Minibinder design against a DUF7344 domain-containing protein from Natrialbaceae

Target sequence, possibly one domain of the protein: MADRNSGDAKKQFPPIDRKSSPSAGHEPWIDELLRLLSHHRRRDILYYLSEHELASIETLATEITAQELDCSSSDVTPEDRESILIDLYHNHLPKLTNSGLIEYDRRSGAIKWSLASDDVHSLLDRCHEIERADLGSGE

Starting binder, 69 residues: MSLIEKIEKKGSPLEILAELFEQYKNGADPFELYDAKIKIKYSQFSKEEERLLVKIIFKVRKKAEELEQ

Folding the sequences together gives this model.
């Protein structure tokens, strides 16, 4: 059982290893990150969390459903969002959790933005700009 | 009456949030608070209220992890 992380207030931890250590061992982080970003629902999750930090799985499913149906979140019914809720629960949230981008409490449905890397934020912002331009032109 | 039943008897989302925060501050068992949250449905909460509820869950989890030490 490595470090529980609880009470790890010991030495200050500048993450100096990042510079001295080579990139990730087997799979480069950029490859994993791009694979995670390749699905539009995972991007929508990350857009929401990068702005709001905290969410429930129900709210994420509602917001994604509203975007895919091009309607207001208040117009989304539980029936409308059911398939997306299932997809998030079984597929997307576990993948994002395993990558370290979010924390996901499966029992309560609570979700929290976890990774605060400036590089990830910048990439997400650029992806978001591209998608917003596409949606505006597609209207 | 269990802690879950006590919290669920509150009538509004704001009252539920206030009770959860009060119980947390008063040292209620974090595992009981966590179980109480699982019974509460998010659909009754505004997005901002939901964010507060989610915040409580992560605080309770962190406290429970510290006690596990």
């Amino acid at each position: 059982m490595a470090d529980r992380n609880s009470g790890d207030a010991k030495k200050q931890f500048p993450p100096i290893d990042r510079k001295s250590s080579p990139s990730a061992g087997h799979e480069p982080w950029i490859d994993e990150l791009l694979r995670l970003l390749s699905h539009h629902r995972r991007r929508d999750i990350l857009y929401y969390l990068s702005e709001h930090e905290l969410a429930s799985i129900e709210t994420l499913a509602t917001e994604i459903t509203a975007q895919e149906l091009d309607c207001s979140s208040s117009d989304v019914t539980p029936e409308d969002r059911e398939s997306i809720l299932i997809d998030l629960y079984h597929n997307h949230l576990p993948k994002l959790t395993n990558s370290g981008l979010i924390e996901y409490d499966r029992r309560s449905g609570a979700i929290k933005w976890s990774l605060a890397s400036d590089d990830v934020h910048s990439l997400l912002d650029r992806c978001h700009e591209i998608e917003r331009a596409d949606l505006g032109s597609g209207e | 009456m269990s802690l879950i039943e006590k919290i669920e008897k509150k009538g509004s989302p704001l009252e539920i949030l206030a009770e959860l925060f009060e119980q947390y501050k008063n040292g209620a068992d974090p595992f009981e608070l966590y179980d109480a949250k699982i019974k509460i449905k998010y659909s009754q909460f505004s997005k901002e209220e939901e964010r507060l509820l989610v915040k409580i869950i992560f605080k309770v989890r962190k406290k429970a992890e510290e006690l596990e030490q």

The site combines target strands (Leu54 to Ser56, Glu103 to Asp105, Gly109 to Lys112), a loop carrying Arg107 and Ser108, and helical residues including His52, Thr59 and Glu63. The starting binder meets it with helix 3, helix 4 and the loop between them. Binder Tyr34 hydrogen-bonds to target Asp105, and binder Lys47 pairs with target Glu63. All structures and outcomes here are computed, and none has been measured. Every substitution is in the binder, and each variant is made from the running best and compared with it.

Variant 1. Y42L+F58Q+R61K ranks far lower than the start. Before the change, binder Tyr42 lies against target Ser56, Glu58 and Gly109, binder Phe58 covers target Glu103 and Ala110 to Lys112, and binder Arg61 forms a salt bridge with target Asp105. The variant has no reliable pose, so its contacts are unknown. Losing the aromatic rings could be the cause, as could the shorter reach of lysine.

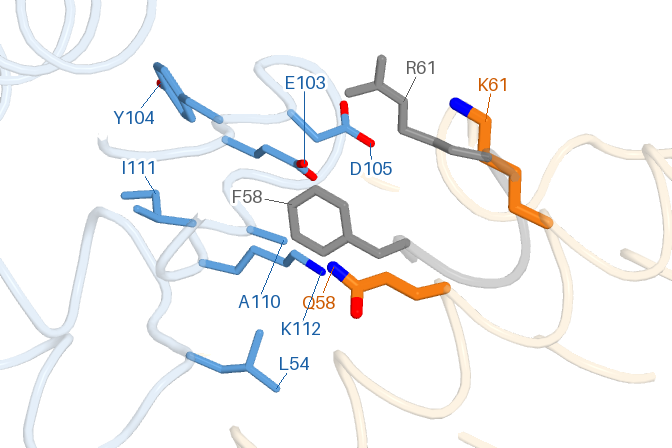
F58Q and R61K near target Glu103, Asp105, Ala110 and Lys112, with old side chains gray, new ones orange and target residues blue. Throughout, dashed lines are the polar contacts of just the one model drawn; the description keeps to bonds found in a majority of the models.

Variant 2. Y42F+A64I outperforms the start in silico. Without its hydroxyl, binder residue 42 gives up a hydrogen bond to the backbone of target Ser108 and its contact with target Glu58. The ring stays on target Ser56 and Gly109 and now touches Ala110 too. Binder Asp35 loses its salt bridge to target Arg107, and position 64 has no lasting contact before or after. A purely nonpolar ring may suit this patch of small residues, though neither substitution is tested alone. Both are carried forward.

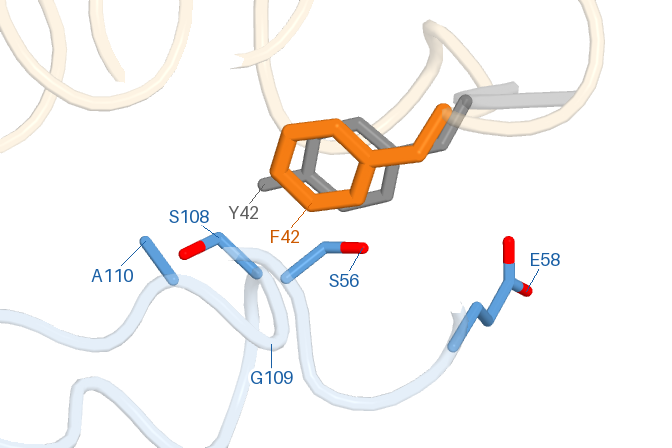
Y42F near target Ser56, Ser108, Gly109 and Ala110, with the old binder overlaid on the new pose.

Variant 3. With E50D+R61Y, the modelled interaction gets much weaker, and the binder cannot be placed with confidence. In the running best, binder Glu50 hydrogen-bonds to target Thr59 and to both the side chain and backbone of Ser56. Aspartate keeps the charge but is one carbon shorter and may not reach these partners. Tyrosine at 61 cannot form the salt bridge to target Asp105.

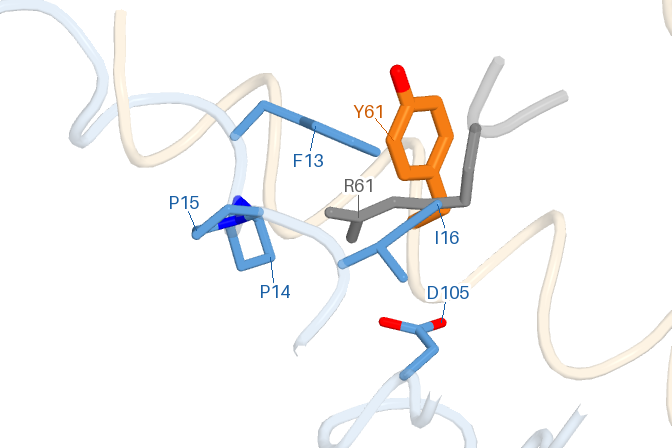
R61Y near target Phe13, Ile16 and Asp105, with the variant overlaid on the earlier pose.

Variant 4. F31I+D35Q+R61I is expected to hurt badly. Binder Phe31 has no persistent target contact, and Asp35 only grazes target Arg107 at this stage. The clearest loss is therefore at 61, where a branched hydrocarbon replaces the positive partner of target Asp105. That remains an inference, since no dependable complex emerges.

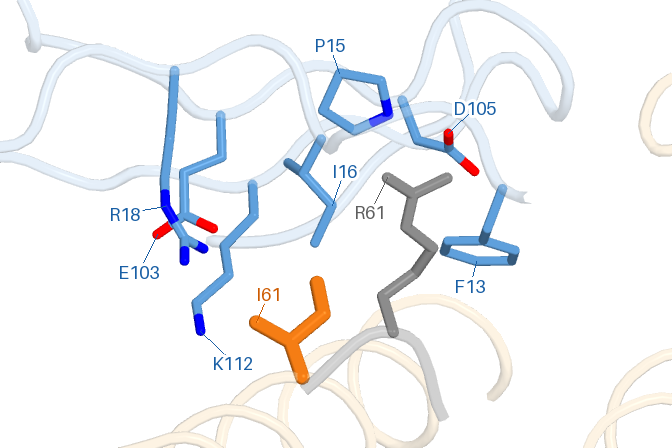
R61I near target Glu103, Asp105 and Lys112, with the variant overlaid on the earlier pose.

Variant 5. F31L+R61V+I64W underperforms by a wide margin in silico, leaving the pose uncertain. Of the replaced binder residues, only Arg61 is in steady contact with the target, and valine offers Asp105 neither charge nor reach. The bulky tryptophan or the loss of Phe31 could also disturb the binder's own packing.

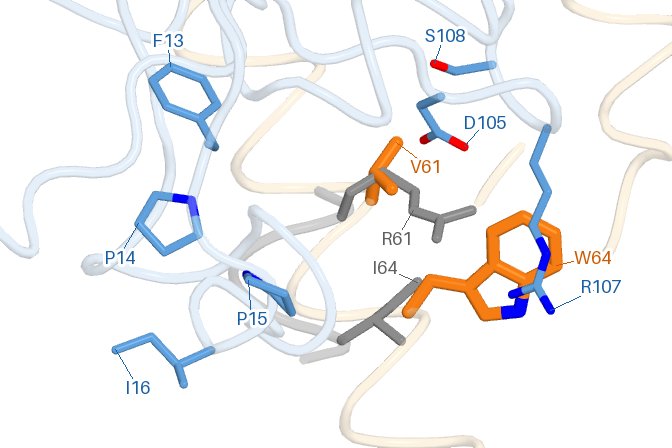
R61V and I64W near target Phe13, Asp105, Arg107 and Ser108.

Variant 6. F42K+E50A+F58W+R61L ranks far below the running best and yields no credible pose. It puts a charge where binder Phe42 rests on target Gly109 and Ala110, removes the carboxylate that binds target Ser56 and Thr59, enlarges the ring at 58 and takes away the partner of target Asp105. Any of these could account for the result.

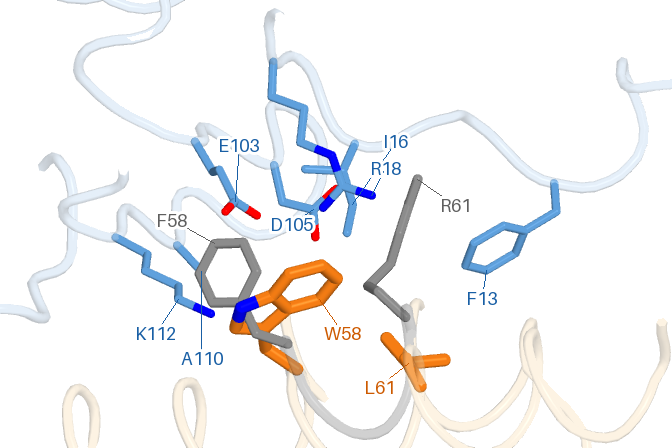
F58W and R61L near target Glu103, Asp105, Ala110 and Lys112, with the variant overlaid on the earlier pose.

Variant 7. I57L+I64F makes the modelled interaction much weaker. Binder Leu57 touches target Ser108 and Ala110 just as isoleucine does, and position 64 still has no stable contact. Nearby, binder Ile38 comes away from target Arg107 and Ser108, while binder Lys37 settles against Ser108. This suggests that helix 3 shifts, but the contacts do not fully explain so large a drop.

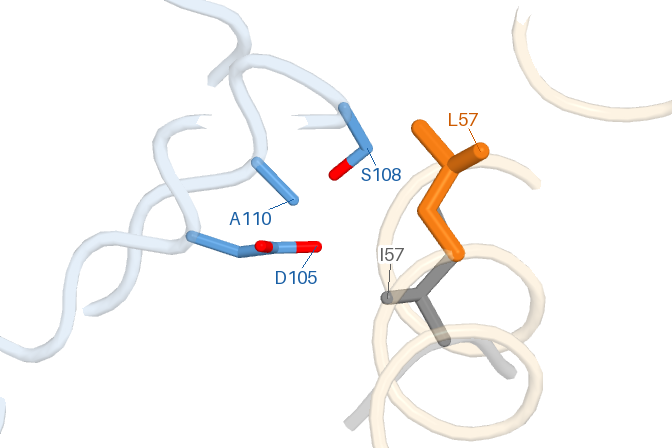
I57L near target Asp105, Ser108 and Ala110.

Variant 8. For D35N+R61H, the ranking is far lower, and the docking is unresolved. Asparagine neutralizes a binder residue that only brushes target Arg107. Histidine is shorter than arginine and mostly uncharged at neutral pH, making it a poor partner for target Asp105. Arg61 is the common factor in every lost pose so far, although it never changes alone.

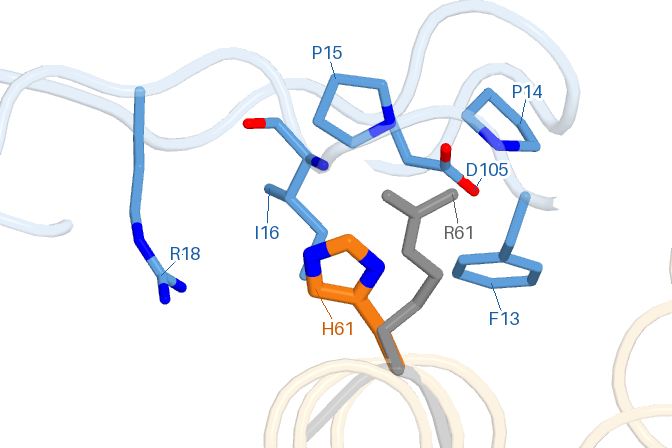
R61H near target Phe13, Arg18 and Asp105, with the variant overlaid on the earlier pose.

Variant 9. E22K+D29S+R51Q+K62R is expected to help. Binder Arg51 hydrogen-bonds to the backbone of target His52, whereas the shorter Gln51 bonds to the backbone of target Leu54 and still lies against that residue. Binder Arg62 forms a salt bridge with target Glu103 that lysine does not, while also approaching the like charge of target Lys112. Positions 22 and 29 stay off the interface. The new polar contacts are plausible contributors, but their shares cannot be separated. This becomes the running best.

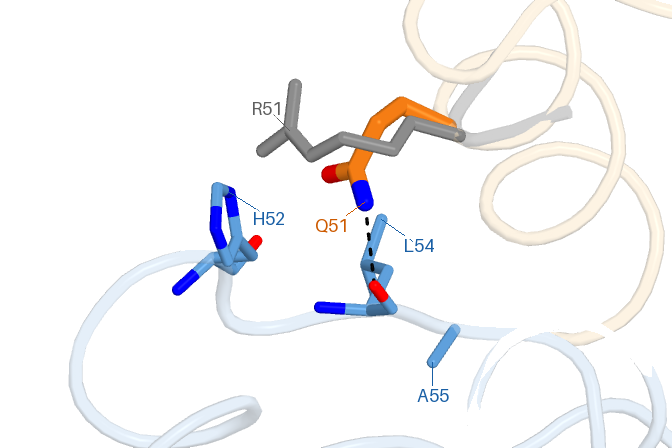
R51Q near target His52, Leu54 and Ala55.

Variant 10. E50Q+V54Y+F58V underperforms heavily in silico, with no trustworthy pose to inspect. In the running best, binder Val54 sits on target Leu54 and Ala110, beside the patch covered by binder Phe58. Tyrosine may crowd the first spot while valine leaves the second underfilled. Glutamine at 50 keeps the length of glutamate but lacks the charge that can strengthen hydrogen bonds to target Ser56 and Thr59.

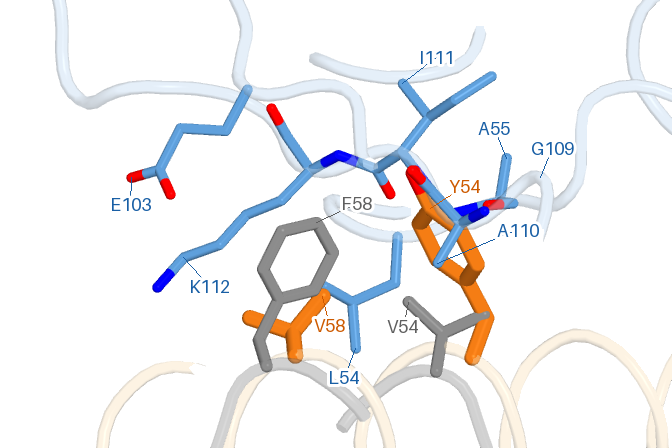
V54Y and F58V near target Leu54, Glu103, Ala110 and Lys112, with the variant overlaid on the earlier pose.

Variant 11. With K37M+I38A+K39D, the modelled interaction gets much stronger. Binder Asp39 forms a salt bridge with target Arg107, where Lys39 has no steady contact, and binder Asp35 recovers its bridge to the same arginine. Ala38 keeps touching Arg107 but no longer reaches target Ser108, and Met37 loses the faint Ser108 contact of Lys37. Removing lysines and adding an acid probably makes this end of helix 3 a better match for the arginine, and the small alanine may give it room. All three substitutions pass into the running best.

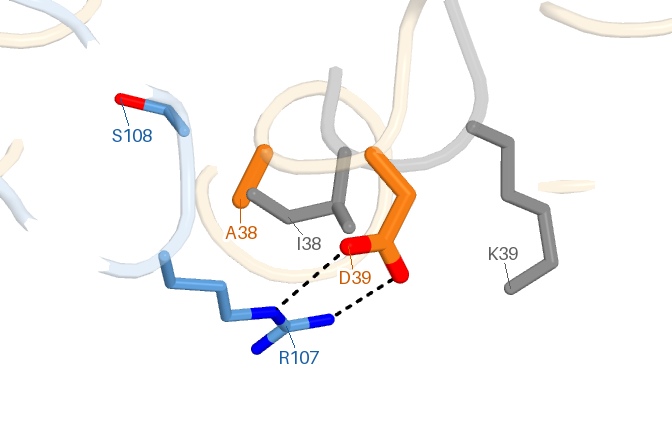
I38A and K39D near target Arg107 and Ser108.

Variant 12. A38D+D39E+K47Y+K55M ranks lower. Binder Asp38 gains a salt bridge to target Arg107, but Glu39 loses one. Binder Tyr47 hydrogen-bonds to and rests on target His52, at the cost of the ion pair between Lys47 and target Glu63. Binder Met55 scarcely reaches target Leu54, and binder Phe42 leaves target Ala110, while binder Ile57 picks up target Ser108. The new contacts apparently do not repay the losses.

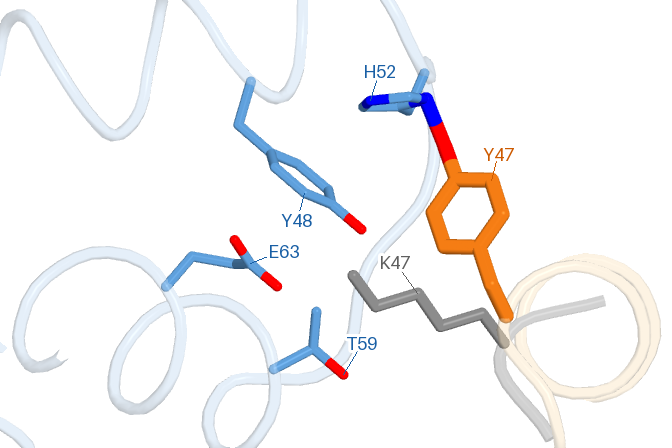
K47Y near target Tyr48, His52, Thr59 and Glu63.

Variant 13. D35Q+K47E+V54M is expected to hurt. Binder Gln35 keeps only a hydrogen bond to target Arg107, and reversing the charge at 47 ends the pairing with target Glu63. Binder Met54 adds target Ala55 to its contacts with Leu54 and Ala110. Binder residues 42, 57 and 58 also find new neighbours, but Phe42 leaves target Gly109, and binder Glu50 loses its packing and backbone hydrogen bond at target Ser56. The longer methionine may nudge helix 4 out of position, though the lost salt bridges could explain the result equally well.

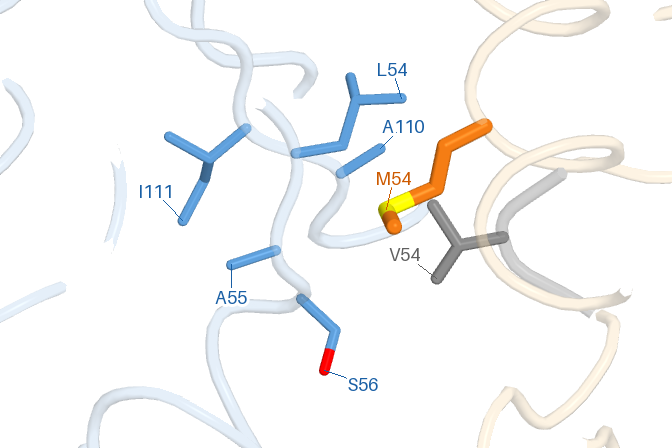
V54M near target Leu54, Ala55, Ser56 and Ala110.

Variant 14. E8Q+N26K+K63A ranks about level with the running best. These binder positions, in helices 1, 2 and 4, make no sustained target contact before or after, which fits the unchanged result. The substitutions are not kept.

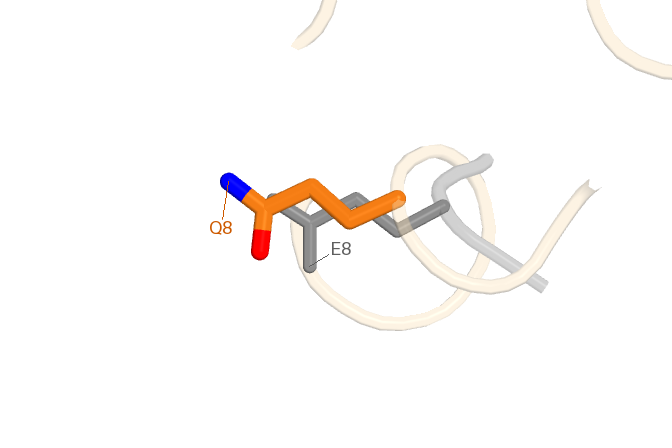
E8Q, with no target residue close enough to be drawn.

Variant 15. K9T+Q44M+K55S leaves the modelled interaction essentially unchanged. Binder positions 9 and 44 do not engage the target. Shortening binder Lys55 to serine nearly removes its contact with target Leu54, which suggests that this contact contributes little. The running best stays as it is.

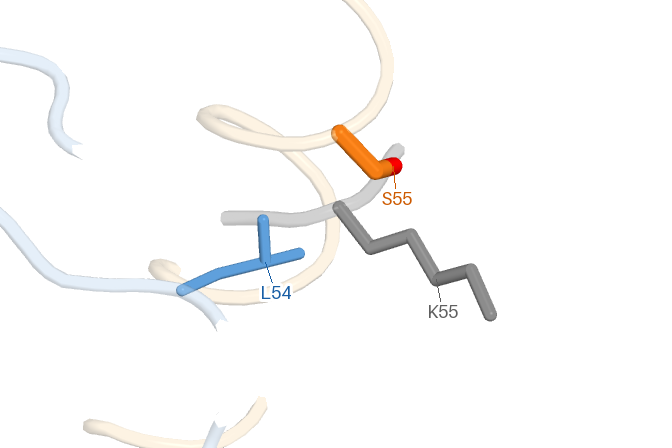
K55S near target Leu54.

Variant 16. D35E+A38V+R62L performs much like the running best in silico. Binder Glu35 keeps the salt bridge to target Arg107, while binder Asp39 loses its own. Binder Val38 and Ile57 gain contact with target Ser108. Leucine at 62 drops both the attraction to target Glu103 and the possible repulsion from target Lys112. Gains and losses may cancel, and neither the Asp39 nor the Arg62 bridge appears indispensable. The variant is not carried forward.

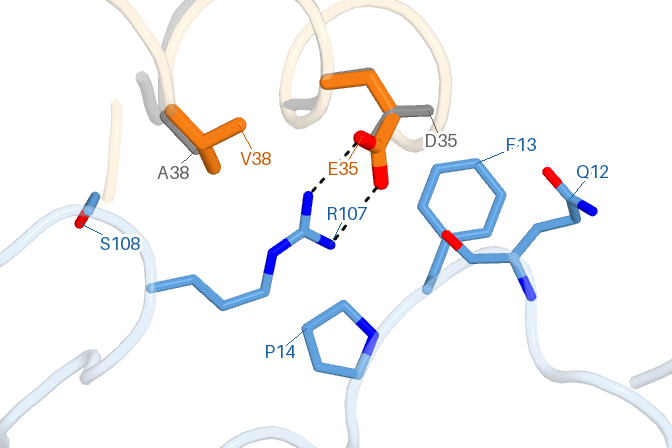
D35E and A38V near target Arg107 and Ser108, with the old binder overlaid on the new pose.

Variant 17. D39Y+K47R+F58V+R62M ranks far lower, and its placement on the target is unreliable. It alters the binder partners of target Arg107, Glu63 and Glu103, though arginine at 47 preserves the charge. Since variant 16 tolerates losing the bridges from 39 and 62, the likeliest cause is the removal of the Phe58 ring from target Ala110 to Lys112, a change shared with variant 10.

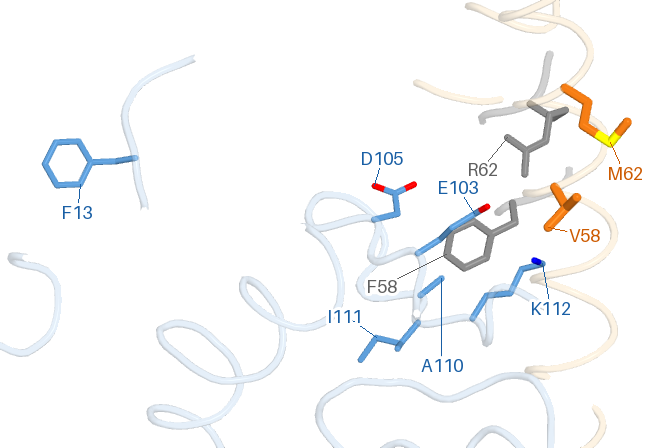
F58V and R62M near target Glu103, Ala110, Ile111 and Lys112.

The best design overall is variant 11, which ranks far higher than the start and has a confidently predicted interface. It carries Y42F+A64I, E22K+D29S+R51Q+K62R and K37M+I38A+K39D.

Final binder: MSLIEKIEKKGSPLEILAELFKQYKNGASPFELYDAMADIKFSQFSKEEEQLLVKIIFKVRRKIEELEQ

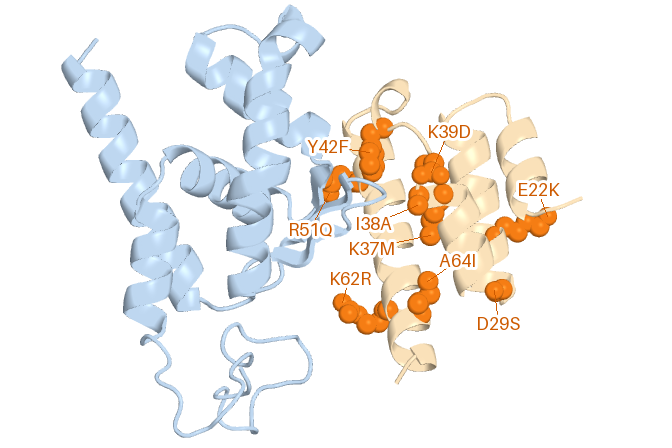
The final complex, with the target pale blue, the binder pale orange and side chains that differ from the start shown as orange spheres.

The predictions favor a nonpolar centre on the target strands, with matched polar groups around it. At the centre, binder Phe42, Val54, Ile57 and Phe58 all touch target Ala110, with Val54 also on target Leu54 and Phe58 extending to Ile111 and Lys112. Binder Arg61 supplies a long, positive side chain for target Asp105 and, in the final design, Glu103, while binder Glu50 supplies a long acid for target Ser56 and Thr59. Every variant that replaces Glu50, Phe58 or Arg61 loses a reliable pose, though always in combination with other substitutions.

Around the edge, the models favor acids at binder 35 and 39 for target Arg107, with a small nonpolar residue at 38, and lysine at 47 for target Glu63. Binder Gln51 bonds to the backbone of target Leu54, and binder Tyr34, never varied, holds its hydrogen bond to target Asp105. Binder positions 55 and 62 look more tolerant, as do the noncontacting 8, 9, 26, 44 and 63. The predictions argue against enlarging residue 54, removing the positive charge at 47, and assuming that conservative swaps are safe, since E50D, I57L and R61K each appear in a variant that ranks far lower.